Substitutions in a minibinder against DprA-like DNA processing chain A

How can a small helical protein cover a surface that mixes oily side chains with negative charge? On the target, DprA-like DNA processing chain A from Actinomycetes, the site combines helices bearing tryptophans and carboxylates with a loop bearing leucine, proline and arginine. Nonpolar groups tend to benefit from burial, while charged groups need partners to replace the water they lose.

Target sequence: MPNPIPAEAASPYRILVTGSRSWTDWVTVWTALEDAIEQAHAQGYARYVVVHGGAKGADELAAKFCEDQAGWYSDYGNQTLTEECHPADWGAPCRPTCRHGYKIRADRTQYCPTAGVYRNQAMVDLGADLCLAFQVGNSKGTADCIRRAEKAGIPVRRYQPLRAALPERTDHA

Starting binder, 78 residues: DEREYLLAMLVIAKRYLGKGKFFEFKAKVYEVPDDPEEVEKLINDFMDENGVSPEDREYLNYYLEEYKRLVEERRRRQ

Here is the predicted structure of the unmutated complex.
């Protein structure tokens, strides 16, 4: 059972964001975050931490939310919005269980494709009060993070884009 | 769920209105008795008064039409 809310004013409400690197609907991400924060505030929280993996897509949009909106929360009384970024260590040596080995990006850097899984577990292990999931199709990284959050007992809310993609973003090559 | 479209419109409005004006606007939207015509008027007035970008107008018009459609659909089932 979670501790009483909040036992101290310093206990933050932690929102874990996971989502596809191809997610572009920023309004849906920001709306989900605002809604979660409003609900946490109604429960007596005044400090909010958005936890994410630093990836493109949903993570980047959540990071932008924190950048743009932190001043709003601080200027509006005694509330605090911060971000906690956990980028995958793509350059770390592959673990013995890694079947992919390093891959090469366009900028010639190497990366371990499994590093995202390790990062997802690390974030979940730190704990969160709520997970917001913005999955496009069969995104494996997002599905993995959702599974880990659910196994840890973290409530997960899944979202669909509120608006269809604009035609100029067709990727049917 | 029409509530998510209403919140989406408020997320966009928040970027234009500074803190005090945003809370006034949000209060007006929440005081309207679930009436899509009144919400439409508030959103249209907001867009006209605040120099809302063409891209953001396109978002707001889309969310407003979805909101209106869903509210009308809910009322027909009640």
């Amino acid at each position: 059972m979670p501790n009483p809310i909040p036992a101290e004013a310093a206990s933050p409400y932690r929102i874990l964001v996971t989502g596809s690197r191809s997610w572009t609907d920023w309004v849906t991400v920001w709306t989900a975050l605002e809604d979660a924060i409003e609900q946490a505030h109604a429960q007596g929280y005044a400090r909010y931490v958005v936890v994410h993996g630093g990836a493109k897509g949903a993570d980047e949009l959540a990071a932008k939310f924190c950048e743009d909106q932190a001043g709003w929360y601080s200027d509006y009384g005694n509330q605090t919005l911060t971000e906690e970024c956990h980028p995958a260590d793509w350059g770390a040596p592959c673990r013995p269980t890694c079947r992919h080995g390093y891959k090469i990006r366009a900028d010639r850097t190497q990366y371990c494709p499994t590093a995202g899984v390790y990062r997802n577990q690390a974030m979940v292990d730190l704990g969160a009060d709520l997970c917001l999931a913005f999955q496009v199709g069969n995104s494996k990284g997002t599905a993995d993070c959702i599974r880990r959050a659910e196994k840890a007992g973290i409530p997960v809310r899944r979202y669909q884009p509120l608006r269809a993609a604009l035609p100029e973003r067709t990727d049917h090559a | 769920d029409e509530r998510e479209y209403l919140l989406a419109m408020l997320v966009i409005a928040k970027r234009y209105l500074g803190k005090g004006k945003f809370f006034e606007f949000k209060a007006k939207v929440y005081e309207v008795p679930d009436d899509p015509e009144e919400v439409e008027k508030l959103i249209n007035d907001f867009m006209d008064e605040n120099g809302v970008s063409p891209e953001d107008r396109e978002y707001l018009n889309y969310y407003l039409e979805e909101y209106k459609r869903l509210v009308e659909e809910r009322r027909r089932r009640q």

All structures and binding changes here are computed, with none measured at the bench. Each mutant is made from and compared with the parent sequence, the best design up to that point.

Q: Binder K19, in helix 2, rests against target W72 and forms a salt bridge with D75. Does the K19→P mutant hold the target more tightly?

A: Seemingly not; its predicted grip loosens. P19 meets target W72 and Y76, and the binder shifts, gaining hydrogen bonds to W72 and Y73 but losing contacts at V27, L162 and R163. Proline removes the charge pair and constrains the backbone, and either could be responsible.

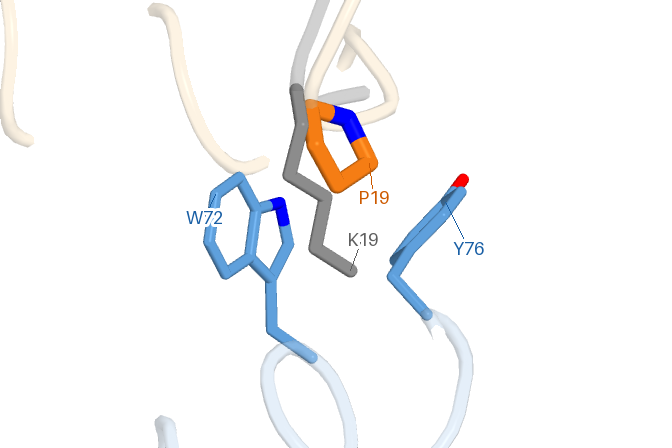
K19→P beside target W72 and Y76, with the old binder overlaid on the new pose, the old side chain gray, the new one orange and target residues blue. Only one of the repeated predictions is pictured each time, with dashes for its possible hydrogen bonds; the description keeps to bonds found in a majority of the models.

Q: Binder Y63, in helix 4, lies against target V27 and L162. Is the Y63→G mutant a weaker or stronger partner?

A: Much weaker, the prediction suggests, and no reliable binding arrangement emerges. Glycine probably leaves both nonpolar residues uncovered and may also destabilise the helix.

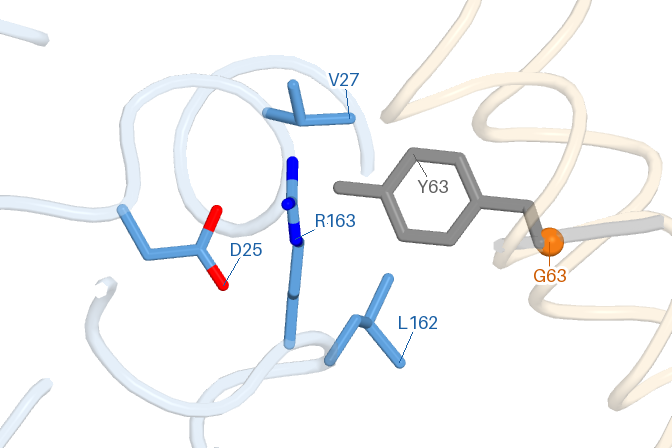
Y63→G overlaid on the parent's pose, near target V27, L162 and R163.

Q: Binder K14, in helix 1, pairs with target E34, hydrogen-bonds to Q69 and touches W72. Binder K19 meets target W72 and D75, and binder F23 meets target Y76. Is K14→A/K19→Q/F23→R a stronger binder than the parent sequence?

A: No, it is predicted to be far weaker, and its placement is uncertain. Removing salt bridges is a plausible cause, but this mutant cannot separate the three substitutions.

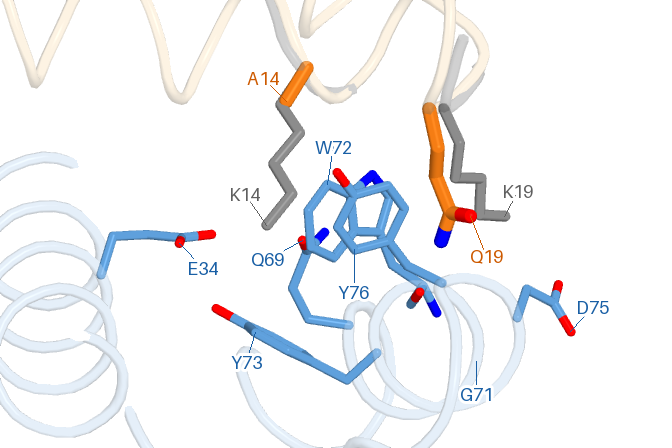
K14→A and K19→Q overlaid on the parent's pose, near target E34, Q69, W72 and D75.

Q: Binder L7, in helix 1, sits against target T31 and D35. How does L7→Q affect binding?

A: Unfavourably: modelled binding suffers greatly. Q7 hydrogen-bonds to target D35, while binder Y5 loses its hydrogen bond and E58 its salt bridge. The new polar bond apparently cannot replace leucine's nonpolar fit.

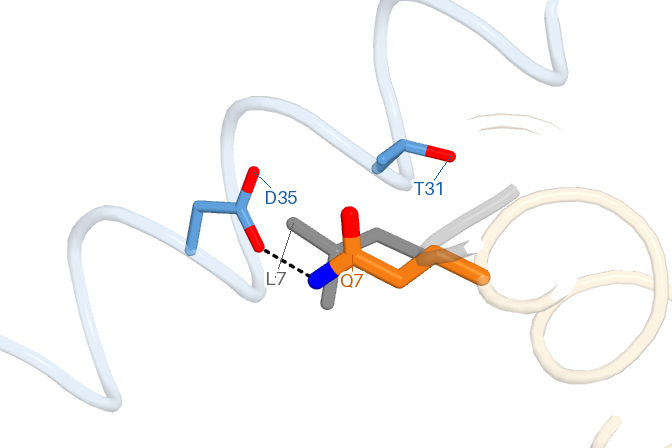
L7→Q beside target T31 and D35.

Q: Binder R15, in helix 1, lies on target W26 and W30, while binder K14 and K19 pair with target E34 and D75. What happens to affinity with K14→R/R15→K/K19→L?

A: Predicted affinity falls steeply, leaving no dependable model of the complex. Exchanging lysine and arginine preserves charge but alters reach and shape, and leucine cannot form a salt bridge. Any of these might matter.

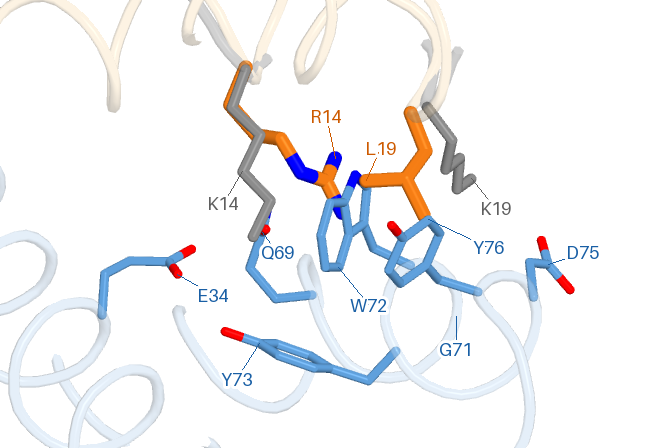
K14→R and K19→L overlaid on the parent's pose, near target E34, Q69, W72 and D75.

Q: Is K19→Y, replacing the binder lysine that meets target W72 and D75, harmful or helpful to the complex?

A: Very harmful, by prediction, with no clear docking position. A ring might seem a good neighbour for tryptophan, but tyrosine, like proline, gives up the positive charge and flexibility that may suit this spot.

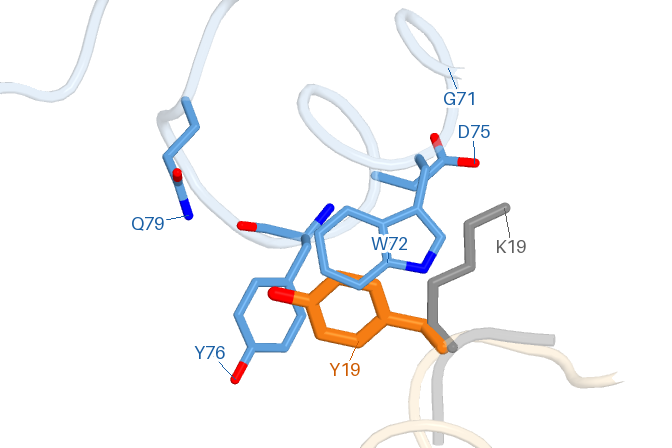
K19→Y overlaid on the parent's pose, near target W72, D75 and Y76.

Q: Binder Y5, in helix 1, touches target L162 and hydrogen-bonds to its backbone. Does the Y5→W mutant hold on more tightly?

A: Seemingly not; its computed grip stays similar, so the parent sequence stands. W5 still covers target L162, although the hydrogen bond disappears, as do the contacts of binder E58 and Y62 with target R163. Those interactions appear dispensable in this setting.

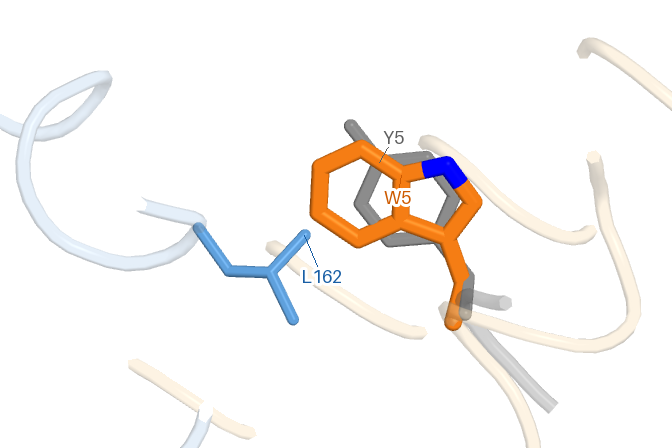
Y5→W beside target L162.

Q: Binder F23, in helix 2, leans on target Y76. Is the F23→K mutant a weaker or stronger partner?

A: Apparently neither, as modelled, and the substitution is not kept. K23 also reaches target Y76, so lysine's hydrocarbon stem can probably stand in for the ring.

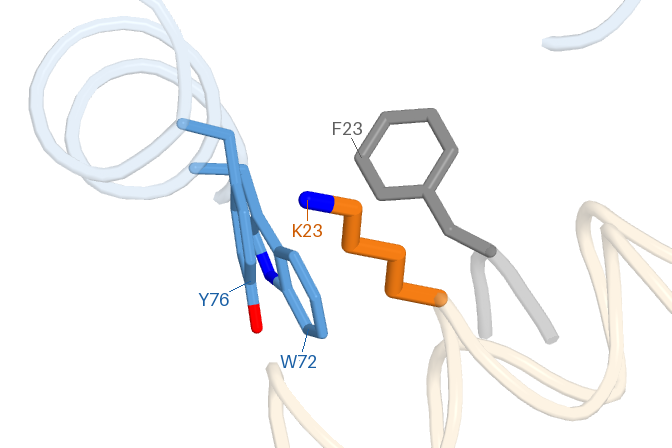
F23→K beside target W72 and Y76.

Q: Binder Y62, in helix 4, lies against target R163. Is the Y62→K mutant a stronger binder than the parent sequence?

A: No, it is expected to be far weaker and cannot be placed reliably. The Y5→W mutant loses this same contact without evident cost, so the trouble may be the positive charge brought near target R163, or lost support within the binder.

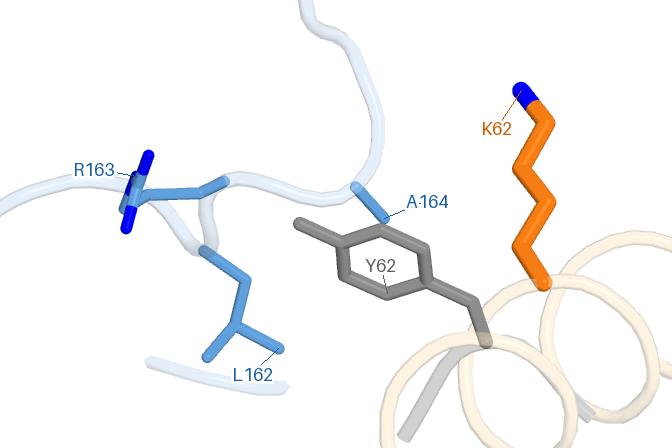
Y62→K near target L162, R163 and A164.

Q: Binder K14 engages target E34, Q69 and W72. What is the effect of K14→A alone?

A: Strongly unfavourable: predicted binding suffers, and no trustworthy complex results. Alanine is too short to supply the salt bridge, hydrogen bond or tryptophan contact. That loss could suffice to explain the earlier triple mutant containing it.

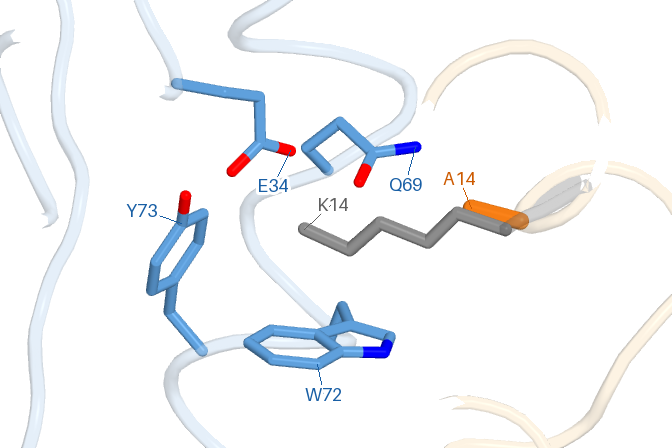
K14→A overlaid on the parent's pose, near target E34, Q69, W72 and Y73.

Q: Binder K26, in helix 2, forms a salt bridge with target E38. What happens to affinity when K26→A is introduced?

A: Computed affinity falls sharply. A26 makes no lasting contact with the target, and binder Y5 and E58 lose their polar links to its loop. Since Y5→W tolerates those distant losses, the missing charge pair at position 26 is the likelier cause.

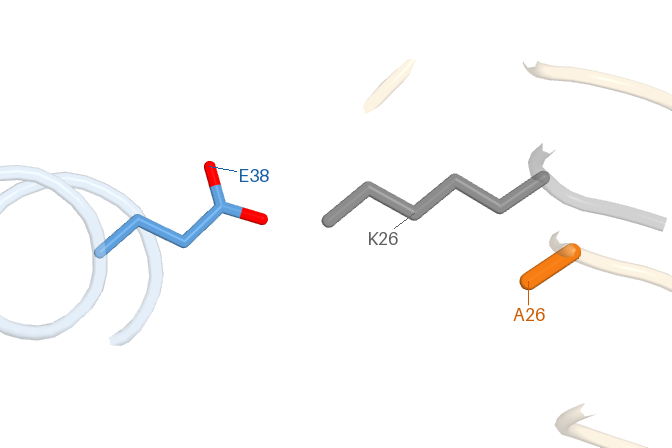
K26→A beside target E38.

Q: Binder E4, early in helix 1, touches target L162. Is E4→M harmful or helpful?

A: Very helpful, by prediction, and this mutant becomes the parent sequence. M4 settles against target T31, D35 and Y159. A flexible nonpolar chain probably fills this space better, and removing a negative charge near target D35 may also relieve repulsion.

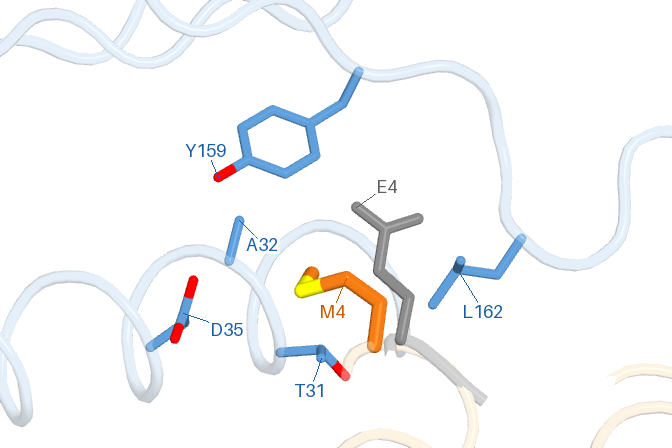
E4→M among target T31, A32, D35, Y159 and L162.

Q: Binder M4 now meets target T31, D35 and Y159, binder Y5 meets target L162, and binder Y63 meets target V27, L162 and R163. Does M4→V/Y5→I/Y63→T hold the target more tightly?

A: Seemingly not; its modelled grip loosens greatly, and its position is unresolved. All three replacements are shorter and branch next to the backbone, which could leave gaps and weaken the helices. None can be singled out.

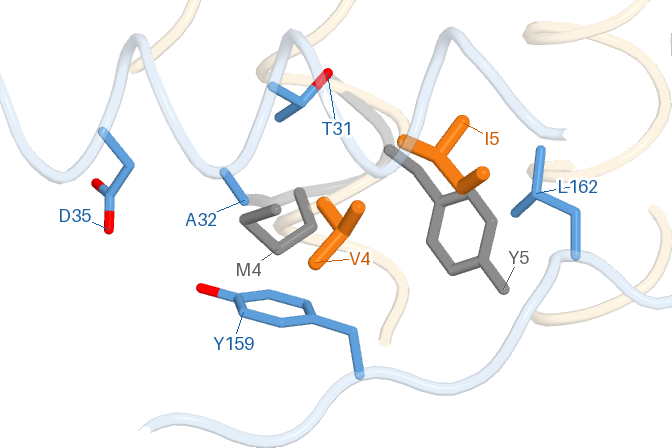
M4→V and Y5→I near target T31, D35, Y159 and L162.

Q: Binder V39, in helix 3, has no persistent target contact, while binder Y59 and Y62, in helix 4, both touch target R163. Is V39→I/Y59→L/Y62→F a weaker or stronger partner?

A: Stronger, it appears from the prediction, and all three substitutions join the parent sequence. I39 stays out of the interface, L59 meets target P167, and F62 keeps a ring against target R163. Binder Y30 and E55 gain contacts with target E38 and P167, respectively, although binder R15 now approaches the like-charged target R169. A better fit along the loop may explain the gain, which belongs to the three together.

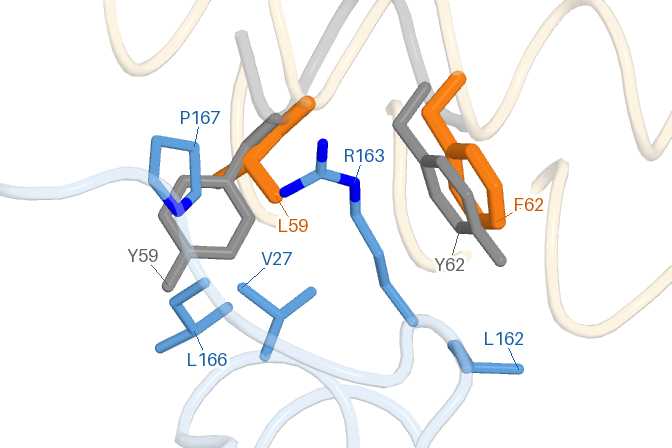
Y59→L and Y62→F near target V27, L162, R163, L166 and P167.

Q: Binder L7 touches target T31 and D35, binder K14 engages target E34, Q69 and W72, and binder F62 lies on target R163. Is L7→R/K14→F/F62→Y a stronger binder than the parent sequence?

A: No, it is predicted to be far weaker. R7 forms salt bridges with target D35 and E38, F14 meets target W30 and D68, and Y62 stays on target R163. The binder shifts, and its F22 leaves target W72. The new charge pairs evidently do not compensate, consistent with the earlier losses at binder positions 7 and 14, though neither is isolated here.

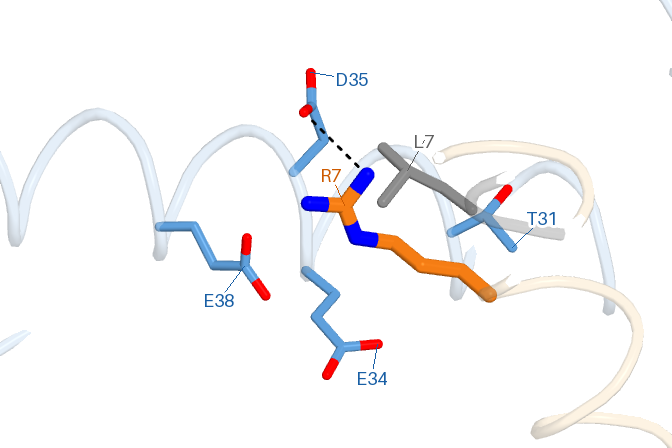
L7→R beside target T31, E34, D35 and E38.

The best design overall carries E4→M/V39→I/Y59→L/Y62→F. It is predicted to bind far better than the start, with a confidently modelled interface.

Final sequence: DERMYLLAMLVIAKRYLGKGKFFEFKAKVYEVPDDPEEIEKLINDFMDENGVSPEDRELLNFYLEEYKRLVEERRRRQ

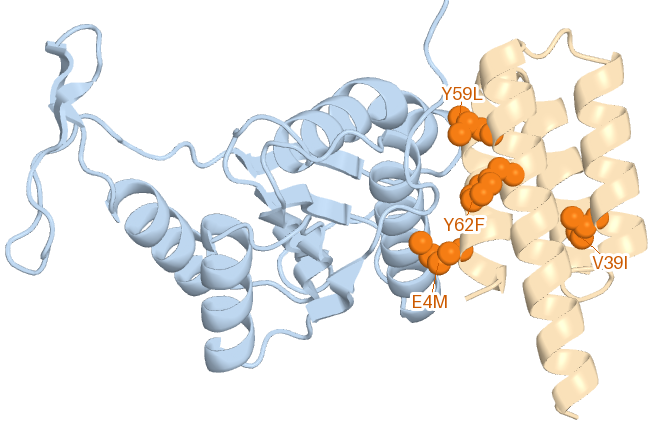
The final complex, with the target pale blue, the binder pale orange and side chains that differ from the start as orange spheres.

What does this target want from a binder? The predictions favour nonpolar side chains near target T31, with methionine at binder position 4 and leucine at 7. They also favour lysines at binder positions 14 and 26, paired with target E34 and E38. At binder position 19, lysine fares better than proline or tyrosine, although in the final model it rests on target W72 and Y76 without its original salt bridge.

In helix 4, the predictions favour tyrosine at 63 over target V27 and a ring at 62 against target R163. Leucine at 59 and phenylalanine at 62 are supported only as a set with isoleucine at 39. Binder position 5 tolerates tryptophan, and 23 tolerates lysine. The models argue against glutamate at 4, a polar residue at 7, lysine at 62, and stripping the side chains from 14, 26 or 63.